# Refining an antibody Fv against a Streptomyces lipoprotein

The target is a lipoprotein from an unclassified Streptomyces, possibly just one domain of it.

Target sequence: MGRQHGVRTGLTVGAAVLALLAGGCGGSDSDAESKSTYDKKAKTQQIGTAGGECPLPVAFDIPASWKISTPEDAENPPAVGTAVKICGLDARHGGTAGSFELYHQPWQATSARSALEQFVAWDKRYRGVEDVVYRDTKMGPYEAVELSYTALNEVLDHDQKRTQIGFRTPKGLVVIDIHAMDPVDHDALLPEVDRIKDTLKEA

Starting Fv, with heavy (H:) and light (L:) chains each numbered sequentially, and unprefixed residues below belonging to the target: VH: QVQLVQSGAEVKKPGASVKVSCKASGYTSRFTSVNWVRQAPGQGLEWMGLIAPLFGFINYAQKLQGRVTMTTDTSTSTAYMELRSLRSDDTAVYYCARLDFFDMEFYWGQGTLVTVSS VL: DIQMTQSPSSLSASVGDRVTITCKASQNIEDSLGWYQQKPGKAPKRLIYSASYLLSGVPSRFSGSGSGTEFTLTISNLQPEDFATYYCQQDYEFPYTFGQGTKLEIK

Predicted structure:
């Protein structure tokens, strides 16, 4: 997917420019823009329950093939602003070299927009950032903000796509950070965001 | 389920310090904060600060900044609040309150009366 | 600091009545408001979080509403055990602050 630095890409969930749109029509193949959906018959596992490896204010489904990781130093987990990384959902065993990184901020009222500004600011510290787009959306019953941008990478042949989705629940803020080195893998993860939206419930 | 037991009442002179303990028993989750709230005789509730160990986070009410320290000992499930340079207007019942981030419930200790008199 | 102002400061009501307590924030706090009940000599008990979410075990006759700067606690079908002092608290930004309290007395 060829894309120039400085080219505007504000359409789909910060992930697609030229090849992919829409989804939700099972059994229909079309160009990448119109028909992207997750496999509704895939085996799944539930994430976010209080007794699980990845406790969050919400629970949702991901493919059973994905592996859950927790921070190596449980006493000092990674953070972006006051949002603390709870776990990672590694998609490699499902065939995609990328992950969802899940963050929680249980106190201090912070808008989803304000929290996401901390994520892009973090990237700006170490590299260039272009094409920053914020879009209002929903995560299940919750109002959400999606942030997408291009992070410049002088080492690779291509820049990285970054997407984060932040939403407030009555139990605090959640951020889903979609992480992949290759834009193709980033885009391949986007249908699974729709599974999260479709299965999301209070934990 | 979760029960919080605080240390006993204390009588202090102005200028002294007090350290109140708050021990949790029963099932506890690391997804929690311990808040400290005090109540002067006949008056309302005043938030003093919180500590959330998993999140590496502490915040003290600005009026108490410099006089208060909040700590935890995870091996004993005990939280501590130390208030230094006591004044007569620090006389109050001091409560610990543990917020569980999943059920959003506060679990309260029984309160510790600290009396500051000369 | 965000100031929380409750009204009324006290009120008397009979068993079976419906009562309303209001809480006003000095700035927009979205829905970041809790309601607490305190009986004499006891620690407070949380009733409601995020303006309208009832804690487990709290009777359904309690309800909360509001957003932004104005919030309401309503107790329907008032019972003898509801005699207490009620506080609102914002948890929108530090320092967290309580309202001054509303004493509910049963006639």
């Amino acid at each position: 997917m060829g894309r120039q630095h400085g080219v505007r890409t504000g359409l789909t969930v910060g992930a697609a420019v030229l090849a992919l749109l829409a989804g939700g029509c099972g059994g229909s193949d079309s160009d990448a823009e119109s028909k992207s959906t997750y496999d509704k018959k895939a085996k799944t596992q539930q994430i976010g329950t209080a007794g699980g490896e990845c406790p969050l204010p919400v629970a949702f489904d991901i493919p059973a093939s994905w592996k859950i990781s927790t921070p190596e130093d449980a006493e000092n987990p990674p953070a972006v602003g006051t949002a603390v990384k709870i776990c990672g959902l590694d998609a490699r065993h499902g065939g995609t070299a990328g992950s969802f990184e899940l963050y929680h901020q249980p106190w201090q009222a912070t808008s989803a927009r304000s929290a996401l500004e901390q994520f892009v600011a973090w990237d700006k510290r170490y590299r260039g950032v272009e094409d920053v787009v914020y879009r209002d959306t929903k995560m299940g019953p919750y109002e959400a903000v999606e942030l997408s941008y291009t992070a410049l990478n002088e080492v690779l042949d291509h820049d990285q796509k970054r997407t984060q989705i932040g939403f407030r629940t009555p139990k605090g803020l959640v951020v889903i950070d979609i992480h992949a080195m290759d834009p193709v893998d980033h885009d391949a993860l986007l249908p699974e965001v729709d599974r999260i939206k479709d299965t999301l419930k209070e934990a | 389920q979760v029960q919080l037991v605080q240390s006993g009442a204390e009588v202090k002179k102005p200028g002294a310090s007090v350290k109140v303990s708050c021990k949790a028993s029963g099932y506890t989750s690391r997804f929690t904060s311990v808040n400290w709230v005090r109540q002067a005789p006949g008056q309302g509730l005043e938030w003093m600060g919180l500590i959330a160990p998993l999140f590496g986070f502490i915040n003290y009410a600005q009026k108490l900044q410099g006089r208060v320290t909040m700590t935890t000992d995870t091996s004993t499930s005990t939280a501590y609040m130390e208030l230094r340079s006591l004044r007569s207007d620090d006389t109050a019942v001091y409560y610990c309150a543990r917020l569980d981030f999943f059920d959003m419930e506060f679990y309260w200790g029984q309160g510790t009366l600290v009396t500051v008199s000369s | 600091d965000i100031q929380m102002t409750q009204s009324p400061s006290s009120l008397s009501a009979s068993v079976g009545d419906r009562v309303t307590i209001t809480c006003k924030a000095s700035q927009n706090i979205e829905d970041s408001l809790g309601w607490y009940q305190q009986k004499p000599g006891k620690a407070p008990k949380r009733l409601i979080y995020s303006a309208s979410y009832l804690l487990s075990g709290v009777p359904s006759r309690f309800s909360g509403s509001g957003s932004g700067t104005e919030f309401t606690l309503t107790i329907s079908n008032l019972q003898p055990e509801d005699f207490a002092t009620y506080y609102c608290q914002q948890d929108y930004e530090f320092p967290y602050t309580f309202g001054q309290g509303t004493k509910l007395e049963i006639k």

All structures and binding outcomes here are computed predictions, not laboratory measurements.

## Candidate 1

With L:E30->R / L:Y96->N, predicted affinity rises, and this candidate becomes the incumbent. In CDR-L1, the glutamate only grazes R168, whereas the arginine lies against it despite their shared positive charge. In CDR-L3, the asparagine gives up the tyrosine's faint contacts with W107 and Q108. W107 also trades H:F55 for H:L50 as a partner. Neither swap can be credited alone.

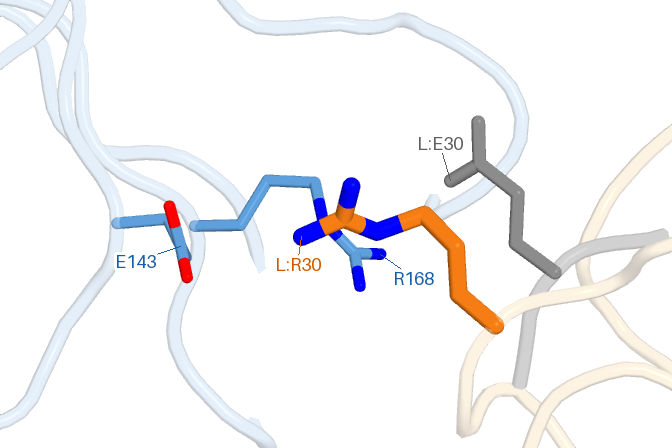
L:E30->R beside E143 and R168, with the old side chain in gray, the new one in orange and target residues in blue. In every panel, a dashed line is a polar contact in that particular model; the description keeps to bonds found in a majority of the models.

## Candidate 2

H:F31->Y / L:R30->E / L:N96->Y ranks worse than the incumbent. It restores the starting light chain and adds a hydroxyl in CDR-H1, where the ring keeps I86 but loses P55. L:E30 forms a salt bridge with R168, L:Y96 brushes W107, and the backbone hydrogen bond from L:Y92 to A109 disappears. An attractive charge pair does not guarantee a better design.

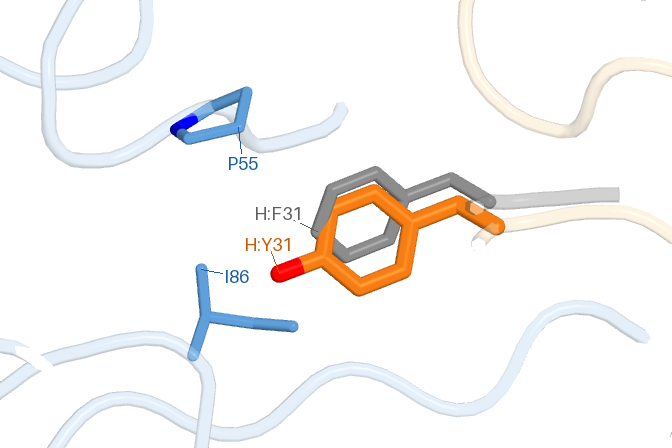
H:F31->Y beside P55 and I86.

## Candidate 3

H:L50->Y is predicted to be very harmful. The CDR-H2 leucine rests against W107, and with tyrosine the Fv cannot be placed reliably on the target. The larger ring probably crowds the space that holds the tryptophan.

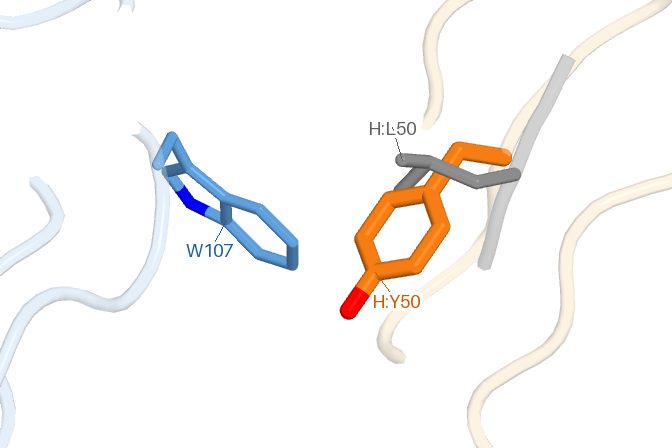
H:L50->Y near W107, with the variant laid onto the earlier design's pose.

## Candidate 4

After L:Y53->V, the modelled interaction gets much weaker. This CDR-L2 tyrosine lies against P170, and the valine variant has no dependable binding mode. Aromatic rings make good partners for proline, and a short, branched side chain probably cannot cover the same surface.

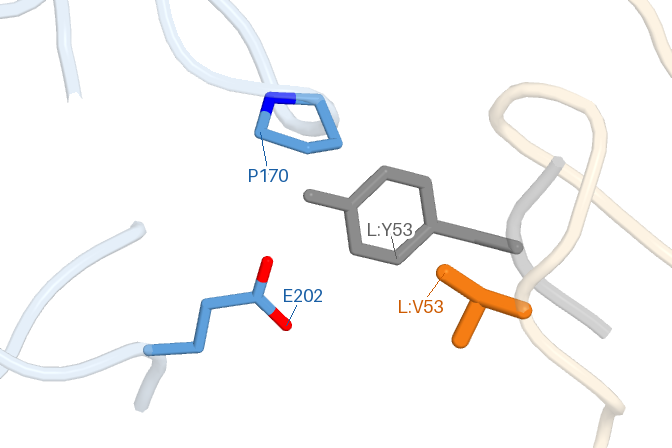
L:Y53->V near P170 and E202.

## Candidate 5

L:F94->D underperforms badly in silico. The CDR-L3 phenylalanine is another partner of W107, and without it the docking becomes uncertain. Aspartate likely costs twice, removing a nonpolar surface and putting a charge where it is poorly solvated.

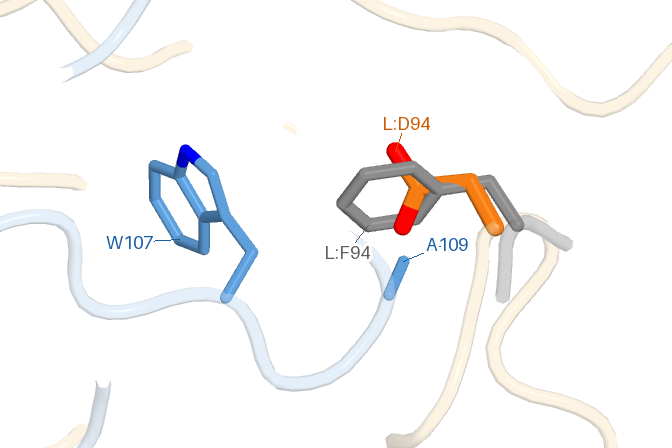
L:F94->D near W107 and A109, with the variant laid onto the earlier design's pose.

## Candidate 6

Predicted affinity falls steeply with L:D91->E. The CDR-L3 aspartate makes only marginal contact with Q108, yet one extra methylene leaves no trustworthy model of the complex. The contacts do not explain why.

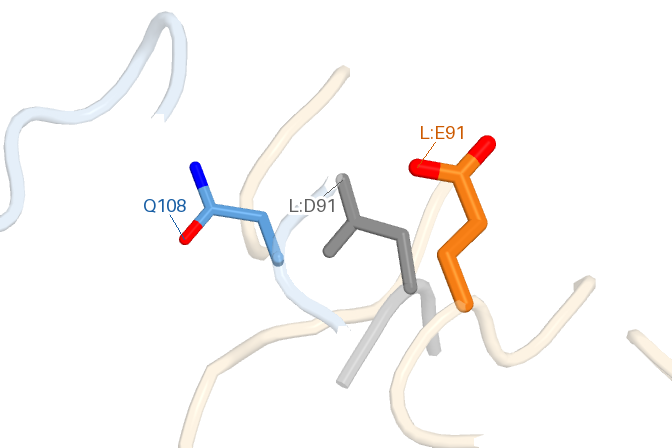
L:D91->E near Q108.

## Candidate 7

H:S33->Y / L:S32->H ranks far worse. H:S33 in CDR-H1 skims W107, while L:S32 in CDR-L1 sits against Q108. With rings at both positions, no convincing complex emerges. Either could be too bulky for this stretch of target loop.

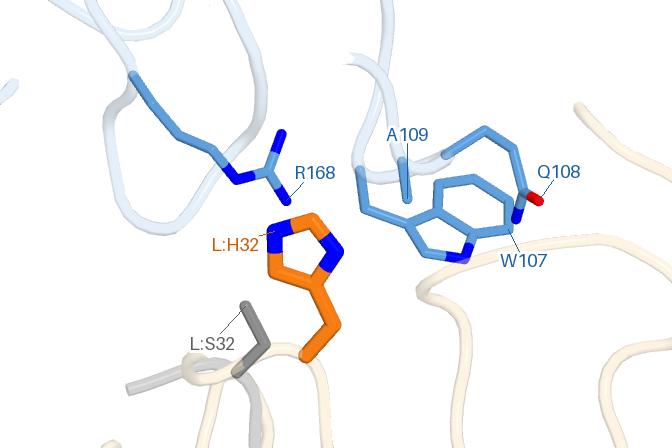
L:S32->H near W107, Q108, A109 and R168.

## Candidate 8

H:F102->L is predicted to be helpful and is carried forward. This CDR-H3 position keeps its backbone hydrogen bond to K171. The leucine also nestles against P55 and L56, contacts that the phenylalanine made in the starting design but lacks in the incumbent. A smaller, more flexible hydrophobe seems to fit this loop patch more readily.

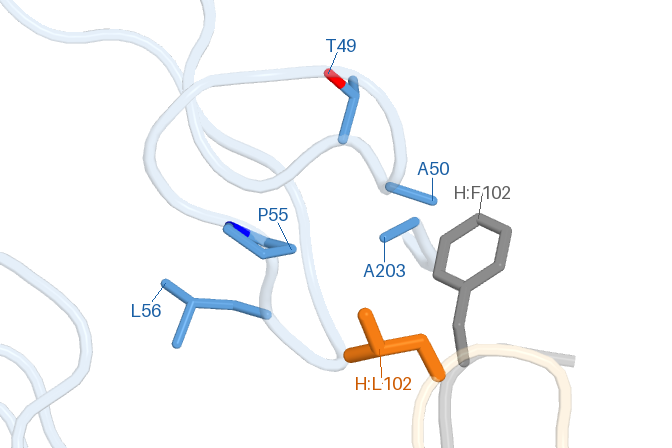
H:F102->L among T49, A50, P55, L56 and A203.

## Candidate 9

The modelled interaction gets far weaker with H:R30->L / H:L102->W / L:S32->E, and the Fv's position becomes uncertain. Leucine cannot reproduce the side-chain hydrogen bond from H:R30 in CDR-H1 to the backbone of A74. Tryptophan may overfill the site by P55 and L56, and glutamate adds length and charge beside Q108. Any of these could be responsible.

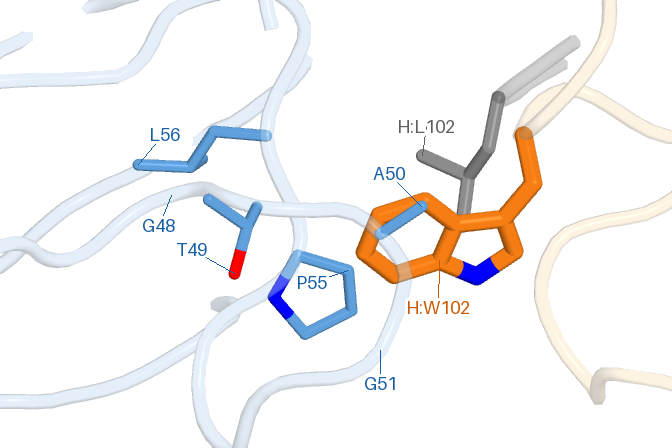
H:L102->W near G48 to G51, P55 and L56, with the variant laid onto the earlier design's pose.

## Candidate 10

L:Y92->W is predicted to be strongly harmful. The CDR-L3 tyrosine leans on A109, and their backbones share a hydrogen bond. Tryptophan loses both contacts and meets Q108 and R168 instead, while W107 exchanges H:L50 for H:F55. The bigger ring may pull the loop out of register, showing how a side-chain swap can cost a main-chain bond.

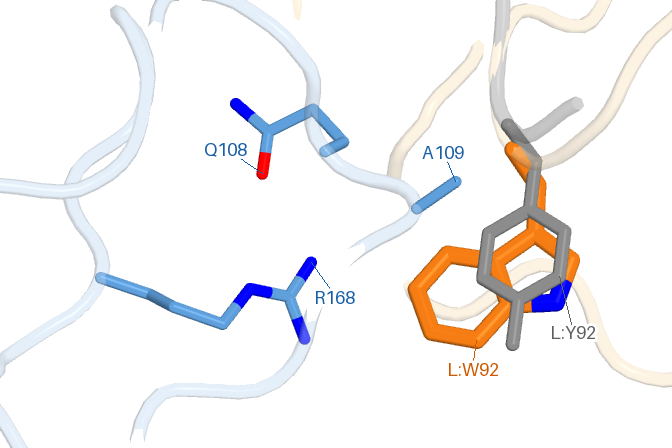
L:Y92->W beside Q108, A109 and R168.

## Candidate 11

H:F57->I / H:D103->S / L:Y49->K underperforms heavily in silico, yielding no reliable docking. In the incumbent, H:F57 in CDR-H2 contacts W107, H:D103 in CDR-H3 grazes K171, and framework residue L:Y49 covers P170 and K171. Removing an acid and adding a lysine near K171 could create repulsion, but the swaps are not tested separately.

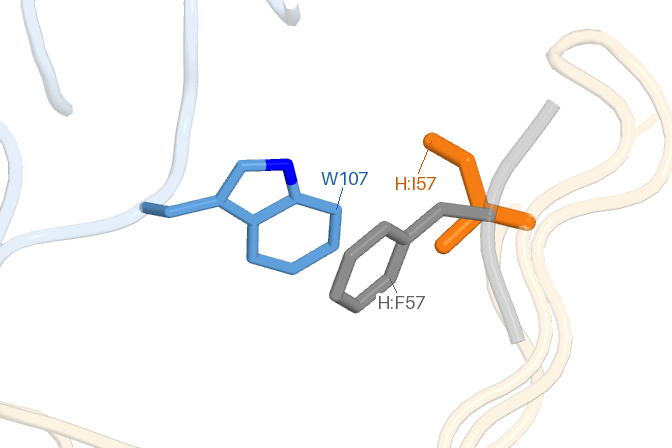
H:F57->I near W107, with the variant laid onto the earlier design's pose.

## Candidate 12

With H:F55->Y, the modelled interaction gets stronger, giving a new incumbent. The CDR-H2 ring keeps V84 and P106, adds contacts with the target's strand residues H104 and Q105, and hydrogen bonds to H104. Tyrosine appears to suit this boundary between nonpolar and polar surface, preserving the ring while offering a hydroxyl.

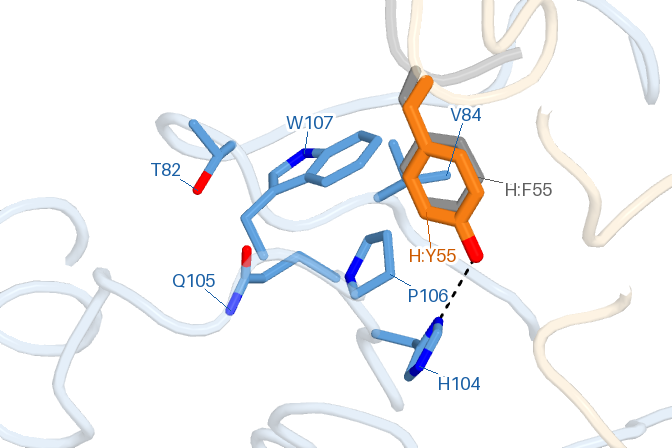
H:F55->Y among target residues T82, V84, H104, Q105, P106 and W107.

## Candidate 13

H:P53->T ranks much worse. Neither residue makes lasting contact with the target, yet H:Y55 loses Q105, and L:R30 loses a hydrogen bond that it makes to the Q108 backbone in the incumbent. Proline restricts the backbone, so it may hold CDR-H2 in a shape that positions its neighbors.

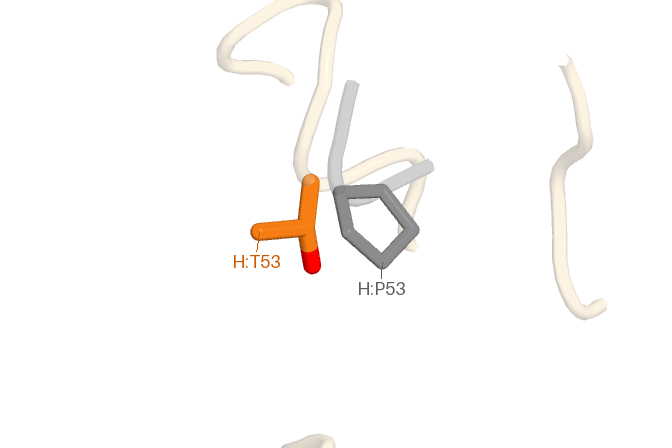
H:P53->T, with no target residue close enough to be drawn.

## Candidate 14

Predicted affinity falls sharply with H:Y55->I / H:F101->D. Isoleucine touches T82 and W107, abandoning all the tyrosine's contacts, including its hydrogen bond. In CDR-H3, aspartate keeps P106 but loses W107. The Fv shifts, separating H:F31 from P55, H:L50 from W107 and L:R30 from the Q108 backbone. One or both rings probably anchor its orientation.

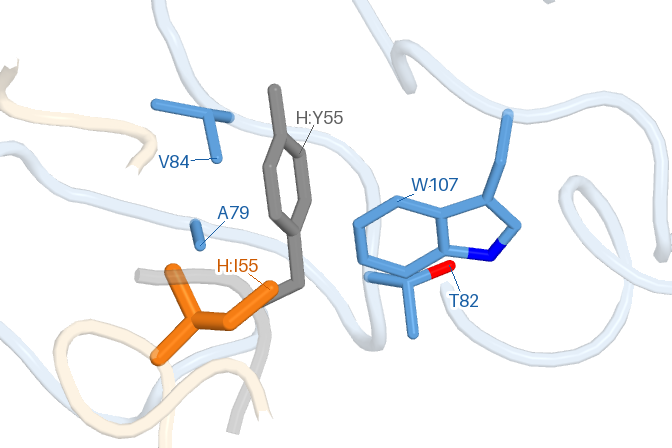
H:Y55->I near A79, T82, V84 and W107, with the old binder laid onto the new pose.

## Candidate 15

H:F57->E / H:M104->Q / L:E93->S outperforms the incumbent in silico and replaces it. H:E57 still lies against W107, presumably through its methylenes, so a ring is not essential there. H:Q104 in CDR-H3 retains the methionine's contact with K171. L:S93 in CDR-L3 brushes A109, where the glutamate had no stable partner. H:L102 also gains P57 and L:Y92 gains Q108, suggesting a closer fit that cannot be assigned to one swap.

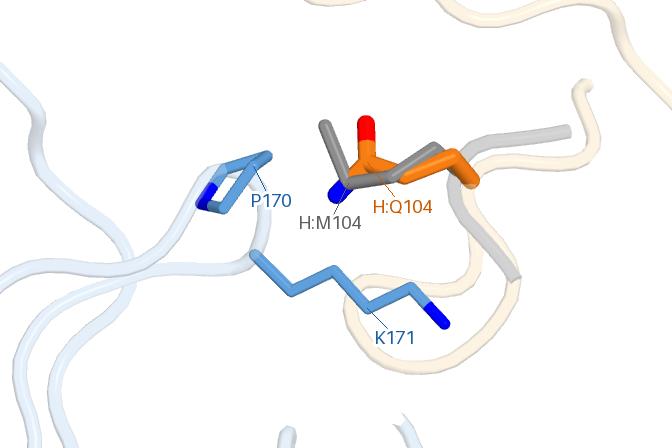
H:M104->Q beside P170 and K171.

## Candidate 16

L:S32->Y is predicted to be very harmful. The tyrosine keeps the serine's contact with Q108 and adds hydrogen bonds to Q108 and R168. However, L:R30 loses its bond to the Q108 backbone, and L:Y92 loses touch with Q108. The ring seems to displace its neighbors, consistent with the poor showing of the earlier candidates that enlarge this serine.

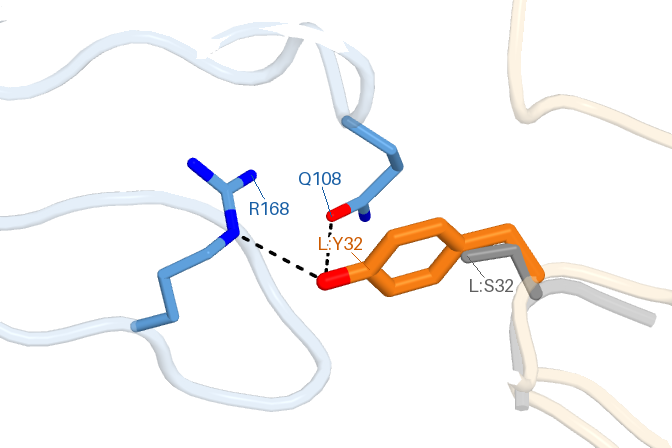
L:S32->Y beside Q108 and R168.

## The final design

Candidate 15 is the best overall, ranking far better than the start with a confidently predicted interface. It carries H:F55->Y / H:F57->E / H:F102->L / H:M104->Q / L:E30->R / L:E93->S / L:Y96->N.

Final sequence: VH: QVQLVQSGAEVKKPGASVKVSCKASGYTSRFTSVNWVRQAPGQGLEWMGLIAPLYGEINYAQKLQGRVTMTTDTSTSTAYMELRSLRSDDTAVYYCARLDFLDQEFYWGQGTLVTVSS VL: DIQMTQSPSSLSASVGDRVTITCKASQNIRDSLGWYQQKPGKAPKRLIYSASYLLSGVPSRFSGSGSGTEFTLTISNLQPEDFATYYCQQDYSFPNTFGQGTKLEIK

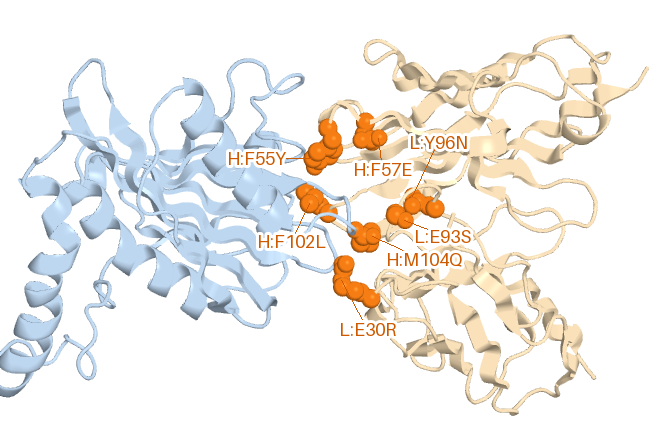
The final complex, with the target in pale blue, the binder in pale orange and side chains that differ from the start as orange spheres.

## What this target wants

The predictions favor a snug, mostly nonpolar cradle around the loop from P106 to A109. W107 is its center, held by H:L50, H:A52, H:F101 and L:F94, with glutamate tolerated at H:57. Beside it, they favor a small residue at L:32 and tyrosine at L:92, whose backbone bonds to A109. L:R30 bonds to the Q108 backbone and is accommodated next to R168, although its benefit is never isolated.

Around this center, the models prefer tyrosine at H:55 for V84 and the target's H104, leucine at H:102 for P55 to P57, and an aromatic ring at L:53 for P170. The best design also keeps H:F31 against P55 and I86, H:R30 bonded to the A74 backbone, and H:Q104 against K171.

The predictions argue against extra bulk at H:50, L:32 and L:92, against acids in place of the rings nearest W107, and against disturbing H:P53 or L:D91, despite how little they touch the target. A new hydrogen bond looks most promising when the surrounding contacts survive.